# Mutations at the interface of a minibinder and NrfJ

A tryptophan on a helix of the bacterial protein NrfJ marked the site examined here, beside strands bearing aromatic, methionine and polar side chains. A minibinder of 94 residues was mutated against this surface, and each variant was compared with its parent, the best design up to that point. All structures and effects on binding were computed, and none has been tested experimentally.

Target sequence: MMAKLVKLAAVATLALGMSSAWAQGVVHEGTVVDTMNGGGYTYVQIKEADSTFWAAGPEAEVKKGDKVAVVEQMWMNQFTSKTLNRTFDKLLFVGKIEKK

Starting binder: SSIVEKVLRLASELDDEKFAISFGILGNEIYRELMSIPQSKIGEAKKILSKILSIIYNKIKDKNIVRQYFEMLKDIVGGRPELVKVAEEALKQV

Folding the sequences together gives this model.
């Protein structure tokens, strides 16, 4: 990663994006690689271009292979779901899981 | 406050795991309500923030999650030092 370019873009984006993100929410798009339901929430593993991550949000009808969009709310570290008997090292809480 | 009433309802209806996820999707709504309160009414904003922090602290047993939510709330109010101080004091208790 080119630290100079990333830091400059991140600083400018964060200053404007923090106000905008809390007002608008960041959208991620990708393909469902895995999914499970627990406690009235849907957990989805999403493949974006360069990354794969887990997200959890309001219950949605999704399956492996679906193209989805999710609205970022918060990245949580070390989230343990007792319902799923699983600890997620990093889990994105999302306001909506929208199948495309 | 509309957001405090919603958070209280969620806390009363959901167990701590479900509440943790449900609260985690309210950041935009909390931001909008707190930032809509003018500086001349900062005392109202402090009350709302303090109540939300208290509900989280009492409802969520996992202190790692509580700390991360207190950090999120501090970030949400980052433009108002009086509110940042409330969140910072709460973080000391976690």
């Amino acid at each position: 990663m080119m630290a100079k370019l990333v830091k400059l873009a991140a600083v400018a984006t964060l200053a404007l994006g923090m106000s905008s993100a809390w007002a608008q929410g960041v959208v991620h798009e990708g393909t469902v690689v895995d999914t499970m339901n627990g406690g009235g929430y849907t957990y989805v593993q999403i493949k974006e271009a360069d990354s794969t991550f887990w997200a959890a949000g309001p219950e949605a009808e999704v399956k492996k292979g679906d193209k989805v969009a999710v609205v970022e709310q918060m990245w949580m570290n070390q989230f343990t779901s007792k319902t799923l008997n699983r600890t997620f090292d990093k889990l994105l809480f999302v306001g909506k899981i929208e199948k495309k | 406050s509309s957001i405090v009433e919603k958070v209280l309802r969620l806390a009363s209806e959901l167990d701590d795991e479900k509440f943790a996820i449900s609260f985690g999707i309210l950041g935009n709504e909390i931001y909008r309500e707190l930032m809509s309160i003018p500086q001349s009414k900062i005392g109202e904003a402090k009350k709302i923030l303090s109540k939300i922090l208290s509900i989280i602290y009492n409802k969520i047993k996992d202190k790692n999650i509580v700390r991360q939510y207190f950090e999120m709330l501090k970030d949400i109010v980052g433009g108002r030092p009086e509110l940042v101080k409330v969140a910072e004091e709460a973080l000391k208790q976690v």

The binder initially met the target through helices 2 and 4. On helix 2, E17 hydrogen bonded to the target segment from S81 to T83, while K18, I21 and S22 gathered around target Y41 and I25 lay against target P58, Q73, F93 and V94. On helix 4, I65, Q68, Y69 and M72 covered target M74 and M76. The target tryptophan, W22, was met by binder Y31, M72, D75 and I76.

## K18R+I21N

The model indicated that K18R+I21N, in helix 2, greatly weakened the interface. In the parent, K18 rested against target G39 and Y41, and I21 against target Y41, F79 and F93. The variant could not be placed reliably, so its contacts were unknown. A polar asparagine may have suited that aromatic patch poorly, but the two mutations were not separated.

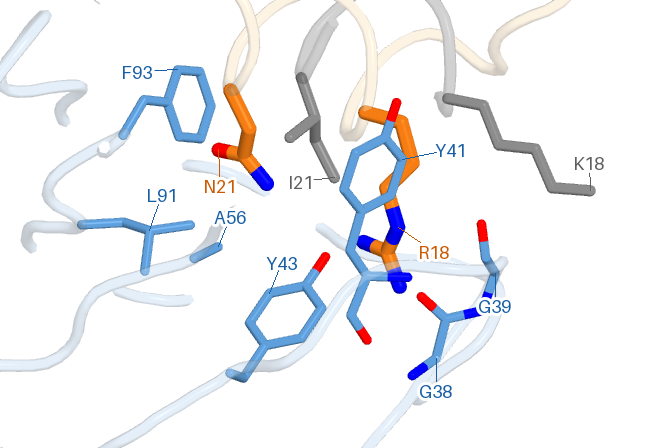
K18R+I21N laid onto the parent's pose near target G39, Y41 and F93, with old side chains in gray, new ones in orange and target residues in blue. Throughout, dashed lines are the polar contacts of just the one model drawn; a bond that most other predictions lack is treated as absent in the text.

## G24I

The G24I mutant looked like a large step backward in the prediction. The helix 2 glycine had only grazed target Q73, M74 and F93. Isoleucine pressed against target M74, F93 and V94, while binder Y31 and D75 lost hold of target W22. Although its new neighbours were hydrophobic, the branched side chain probably took up room the helix needed to sit close.

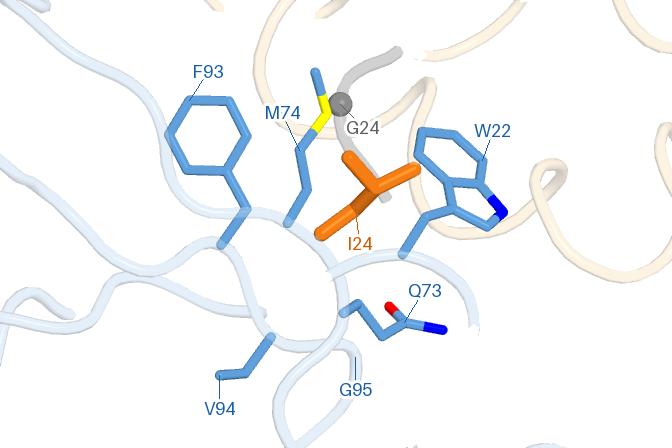
G24I beside target M74, F93 and V94.

## K18L+Q68L

With K18L+Q68L, affinity was expected to fall sharply, and no dependable binding arrangement emerged. The parent's K18 had lain along target G39 and Y41, while Q68, on helix 4, touched target M76 and hydrogen bonded to the backbone of target N77. A leucine side chain cannot make that bond, which offered one explanation, although either mutation could have contributed.

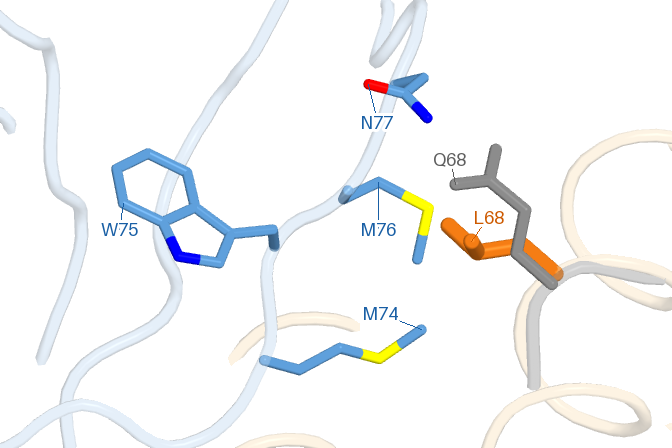
Q68L, with the variant laid onto the parent's pose, near target M76 and N77.

## E17F+M72W

Modelling suggested that E17F+M72W severely weakened the interface. F17 lay against target F79 and S81 but gave up the glutamate's hydrogen bonds to target S81, K82 and T83. W72 kept the methionine's contacts with target W22 and M74 and added a bond to the backbone of target Q73. Binder K18 also left target G39. The lost polar network was a plausible cause, but the bulkier W72 could not be excluded.

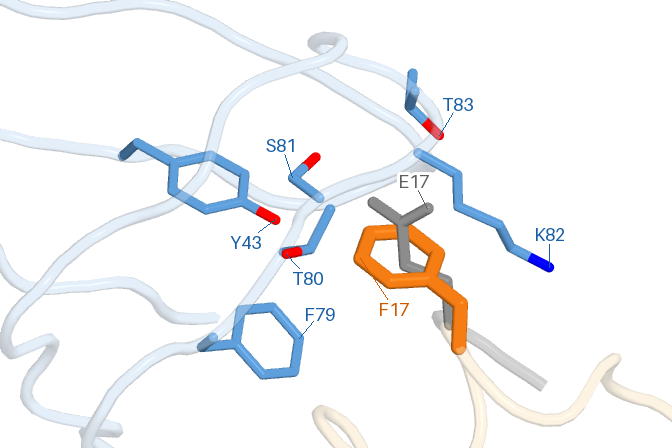
E17F beside target F79, S81, K82 and T83.

## I76Y

In the prediction, the I76Y mutant looked much like its parent. Tyrosine at this helix 4 position leaned on target W22 as isoleucine had, although binder Y31 and D75 lost their contacts with that tryptophan. This edge of the interface therefore seemed to tolerate some rearrangement. The mutation was not retained.

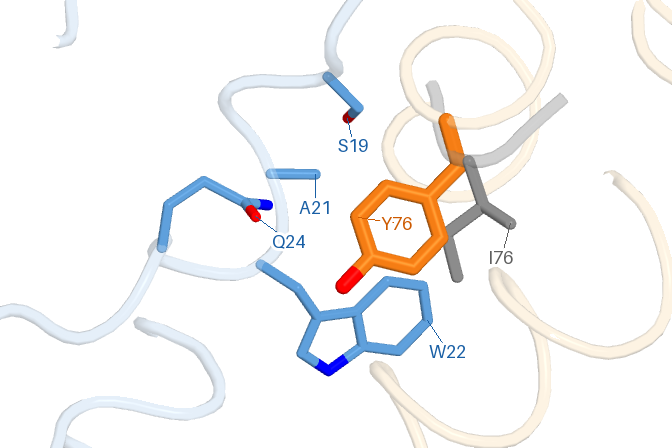
I76Y next to target A21 and W22.

## G27Q

Following G27Q, affinity was predicted to decrease. The helix 2 glycine had made only glancing contact with target W22 and Q73, whereas glutamine hydrogen bonded to the Q73 backbone. The binder shifted, gaining a salt bridge from its D16 to target K82 but withdrawing Y31, M72 and D75 from target W22. The new polar contacts apparently did not repay the displacement.

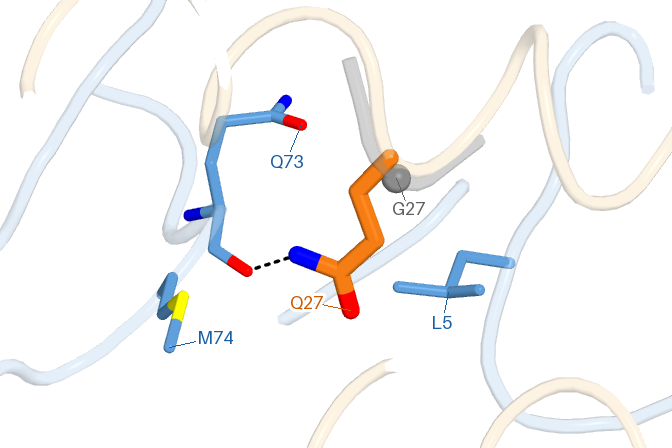
G27Q near target Q73 and M74, with the parent laid onto the new pose.

## E17Y

According to the model, E17Y weakened the interface. Tyrosine rested on target K82 and kept a hydrogen bond to target T83, but the bonds to target S81 and the loop backbone disappeared. Together with the earlier F17 variant, this suggested that a carboxylate, able to accept hydrogen bonds from several directions, suited the loop better than an aromatic ring.

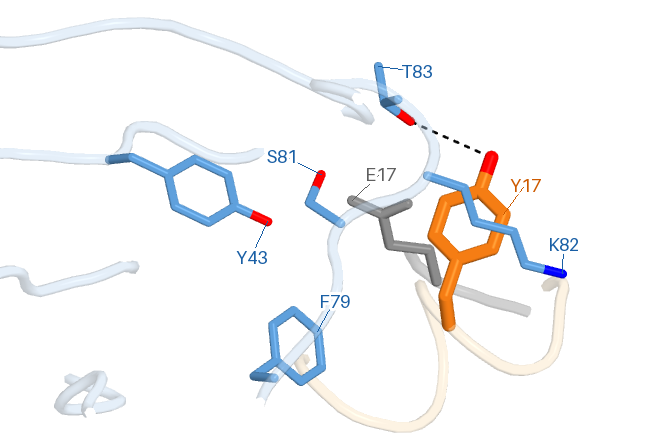
E17Y facing target S81, K82 and T83.

## Y69H

The Y69H mutant looked like an improvement in the calculations and became the parent. On helix 4, tyrosine had touched target M74 and M76, whereas histidine touched only M74. The smaller ring may have fitted more comfortably beside the methionines, but the contacts alone did not explain the gain.

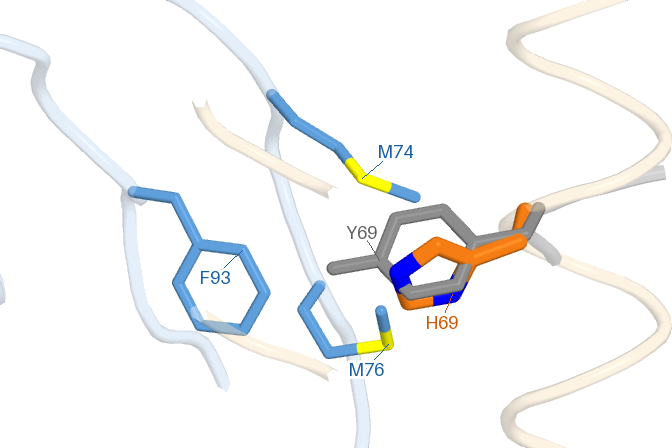
Y69H beside target M74, M76 and F93.

## I21F

With I21F, a large drop in affinity was predicted. Isoleucine had nestled among target Y41, F79 and F93; phenylalanine left F79 and reached target A56 and G57. Binder K18 lost its contacts with target Y41, and E17 its bond to the backbone of target T83, although H69 gained target M76. The ring was probably too bulky to fit without disturbing its neighbours on helix 2.

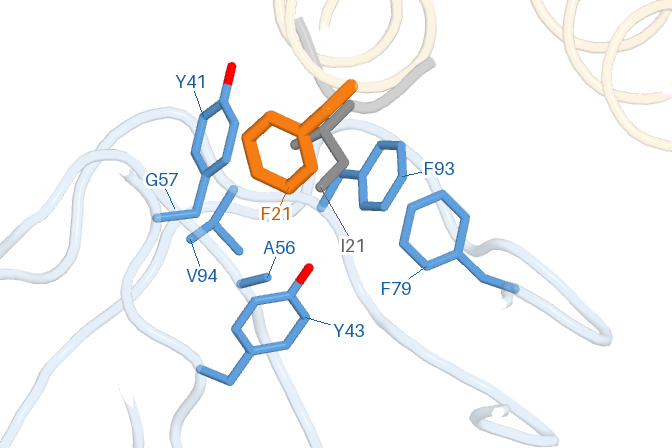
I21F among target Y41, A56, G57, F79 and F93.

## I65F+D75M

The model showed a much weaker interface for I65F+D75M, in helix 4. F65 added target M74 and F93 to the isoleucine's partners, M76 and F79, while M75 lost the aspartate's hydrogen bond to target W22 and found no lasting replacement. As the binder shifted, its I25 exchanged target V94 for Y41 and G57, its N28 bonded to target Q73, and its Y31 and M72 left target W22. Crowding by F65 may have driven the movement, but neither mutation was tested alone.

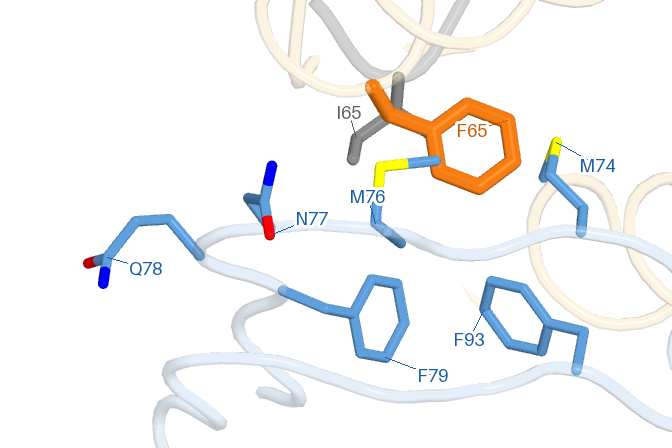
I65F near target M74, M76, F79 and F93.

## K6R

The K6R mutant appeared neutral in the prediction and was not kept. Neither lysine nor arginine at this helix 1 position made sustained contact with the target. An exchange that preserved charge away from the interface presumably gave it little to respond to.

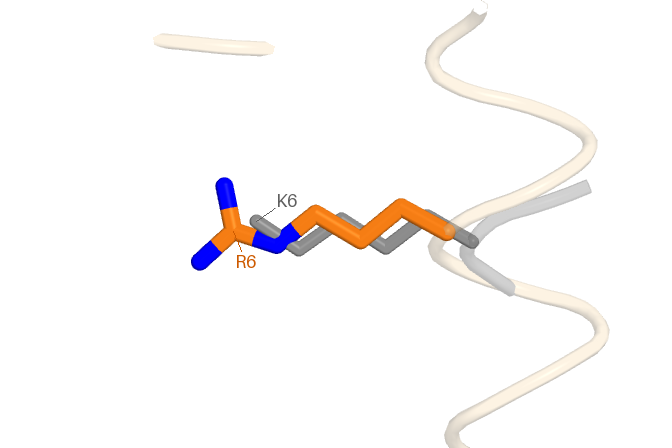
K6R, with no target residue close enough to be drawn.

## N28R+Y31R

After N28R+Y31R, in helix 2, affinity was expected to stay about the same. N28 had merely brushed the target, whereas R28 lay on target W22 and hydrogen bonded to target Q73 and the E72 backbone. R31 remained against W22, as tyrosine had. Binder I25 lost target P58, however, and D75 lost its bond to target W22. Gains and losses may have cancelled, and the parent was retained.

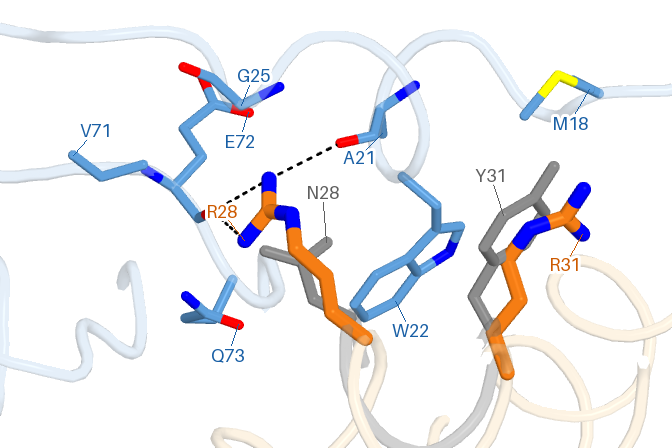
N28R+Y31R near target W22, E72 and Q73.

## Q68M

Modelling indicated that Q68M greatly weakened the interface. Methionine preserved the glutamine's packing against target M76 and N77 but lacked its hydrogen bond to the N77 backbone. Because the side chains are similar in size and no other contact changed, the amide appeared to be the important feature, consistent with the earlier variant containing Q68L.

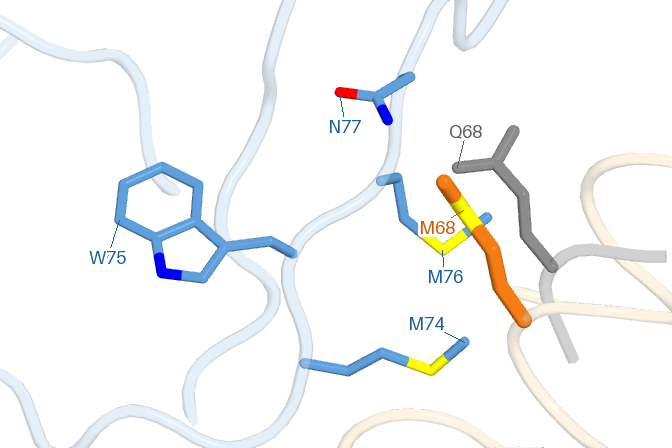
Q68M alongside target M76 and N77.

## I25N

The I25N mutant looked like a major setback in the model. In this parent, I25 on helix 2 covered target P58, F93, V94 and G95. Asparagine traded P58 for target Q73 and formed a hydrogen bond to the V94 backbone. That bond probably could not offset the cost of burying an amide on a largely nonpolar surface.

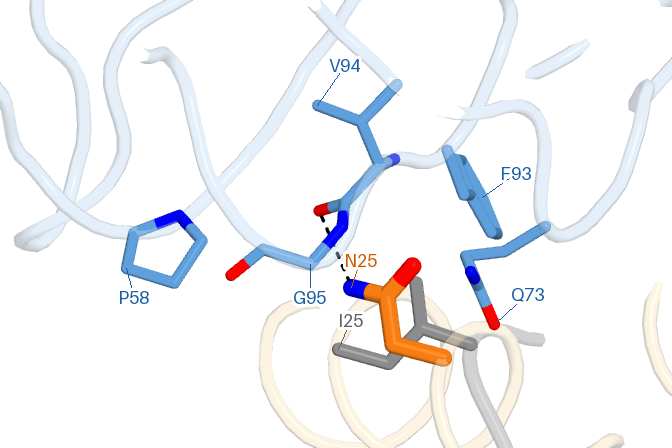
I25N among target P58, Q73, F93 and V94.

## L26M+Y57K

With L26M+Y57K, affinity was predicted to increase, and both mutations were carried forward. Position 26, on helix 2, only skimmed target Q73 before and after, and position 57, on helix 3, had no persistent target contact in either form. The one addition was a hydrogen bond from the backbone of binder G27 to target Q73. An indirect adjustment of helix 2 was plausible, though it could not be assigned to either mutation.

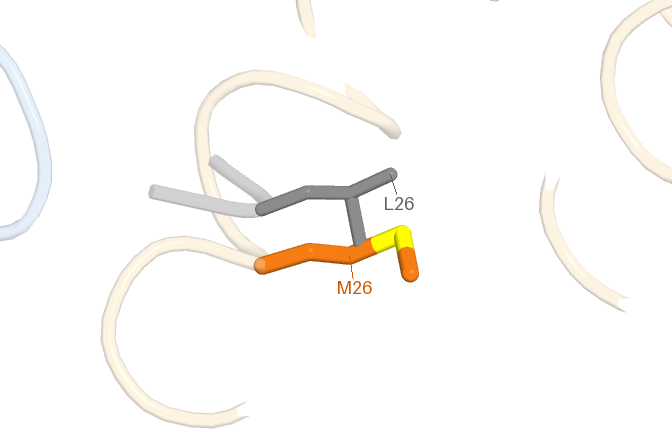
L26M, with no target residue near enough to be shown.

## I25M

The model indicated that I25M strengthened the interface, and this variant became the parent. Methionine kept the isoleucine's contacts with target P58 and V94, gave up F93 and reached Y41 and G57. Binder N28 also gained a hydrogen bond to target Q73, and Y31 a contact with target A23. Set against I25N, the result suggested that this patch preferred a nonpolar side chain and rewarded a longer, more flexible one.

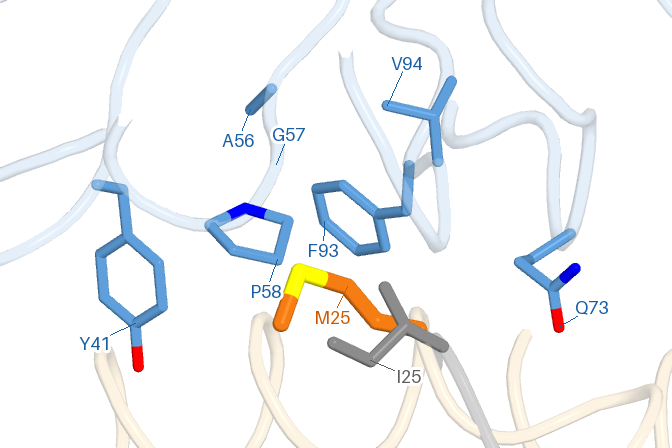
I25M among target Y41, G57, P58 and V94.

## I65S

In the calculations, the I65S mutant looked far poorer than its parent. Isoleucine had rested on target M76, which serine scarcely reached. Over on helix 2, binder E17 also lost hydrogen bonds to target S81 and T83. Hydrophobic bulk at this helix 4 position may thus have steadied the interface beyond its immediate surroundings.

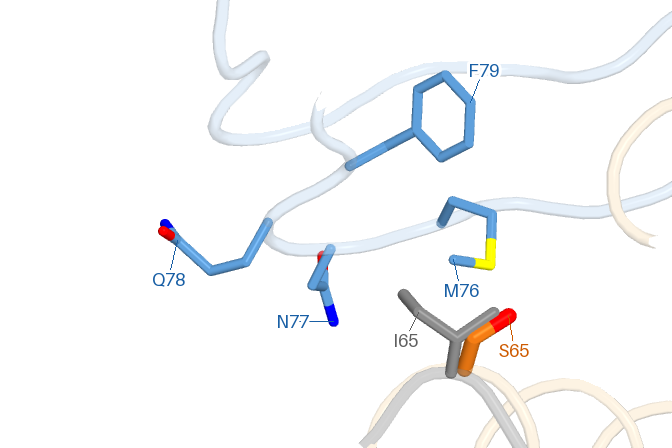
I65S near target M76 and F79.

## Q68M in a different background

When Q68M was introduced into the parent now carrying I25M+L26M+Y57K+Y69H, affinity was again expected to decrease, though less steeply than before. Methionine once more lay against target M76 and N77 without the backbone hydrogen bond. A new salt bridge from binder D16 to target K82, and contact between H69 and target M76, may have softened the loss.

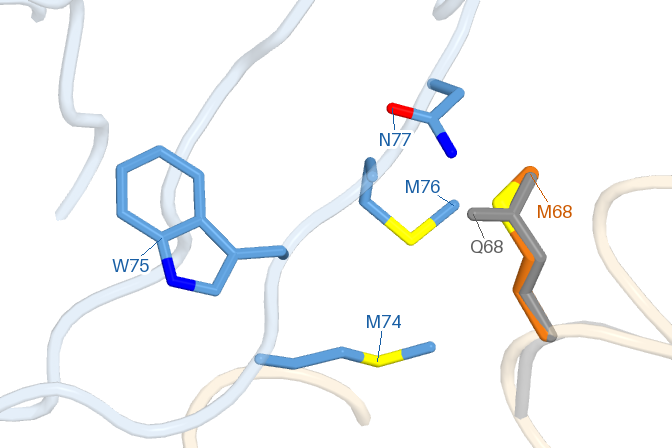
Q68M near target M76 and N77, with the parent laid onto the new pose.

## L14W+N28T

By the model's estimate, L14W+N28T weakened the interface. Position 14, in a binder loop, made only marginal contact with target Y41 as either residue. T28 retained the asparagine's hydrogen bonds to target Q73 but lost the bond to the backbone of target W22. Threonine's shorter reach may have been responsible, although an effect of W14 could not be ruled out.

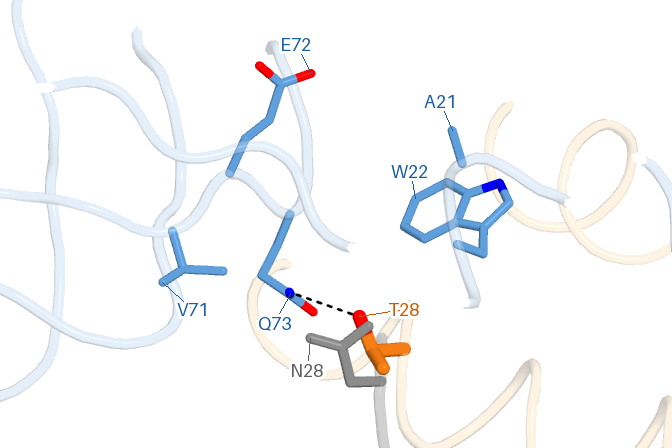
N28T beside target W22 and Q73.

## The final design and the preferences of the site

The best design carried I25M+L26M+Y57K+Y69H. Its interface was modelled with confidence, and it was predicted to bind far better than the starting binder.

Final binder: SSIVEKVLRLASELDDEKFAISFGMMGNEIYRELMSIPQSKIGEAKKILSKILSIIKNKIKDKNIVRQHFEMLKDIVGGRPELVKVAEEALKQV

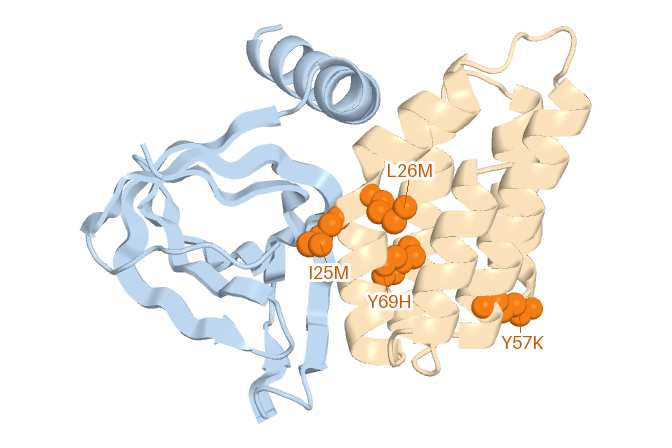
The whole final complex, with the target in pale blue, the binder in pale orange and side chains that differ from the start as orange spheres.

On helix 2, the predictions favoured closely fitted hydrophobic side chains: isoleucine at 21 against target Y41, F79 and F93, and methionine at 25 against target Y41, G57, P58 and V94. Glycine was preferred to the larger residues tried at 24 and 27. On helix 4, they favoured isoleucine at 65 against target M76 and histidine at 69 against target M74. Around these, the preferred polar contacts were binder E17 to target S81 through T83, Q68 to the backbone of target N77 and, less certainly, N28 to target Q73 and W22. Packing around W22 seemed more permissive, and L26M+Y57K was supported only as a pair.

The predictions argued against aromatic rings at binder positions 17 and 21, small polar residues at 25 and 65, and removal of the amide at 68. Added contacts often accompanied a poorer result, so the site appeared to favour side chains that extended the interface while preserving its existing fit and hydrogen bonds.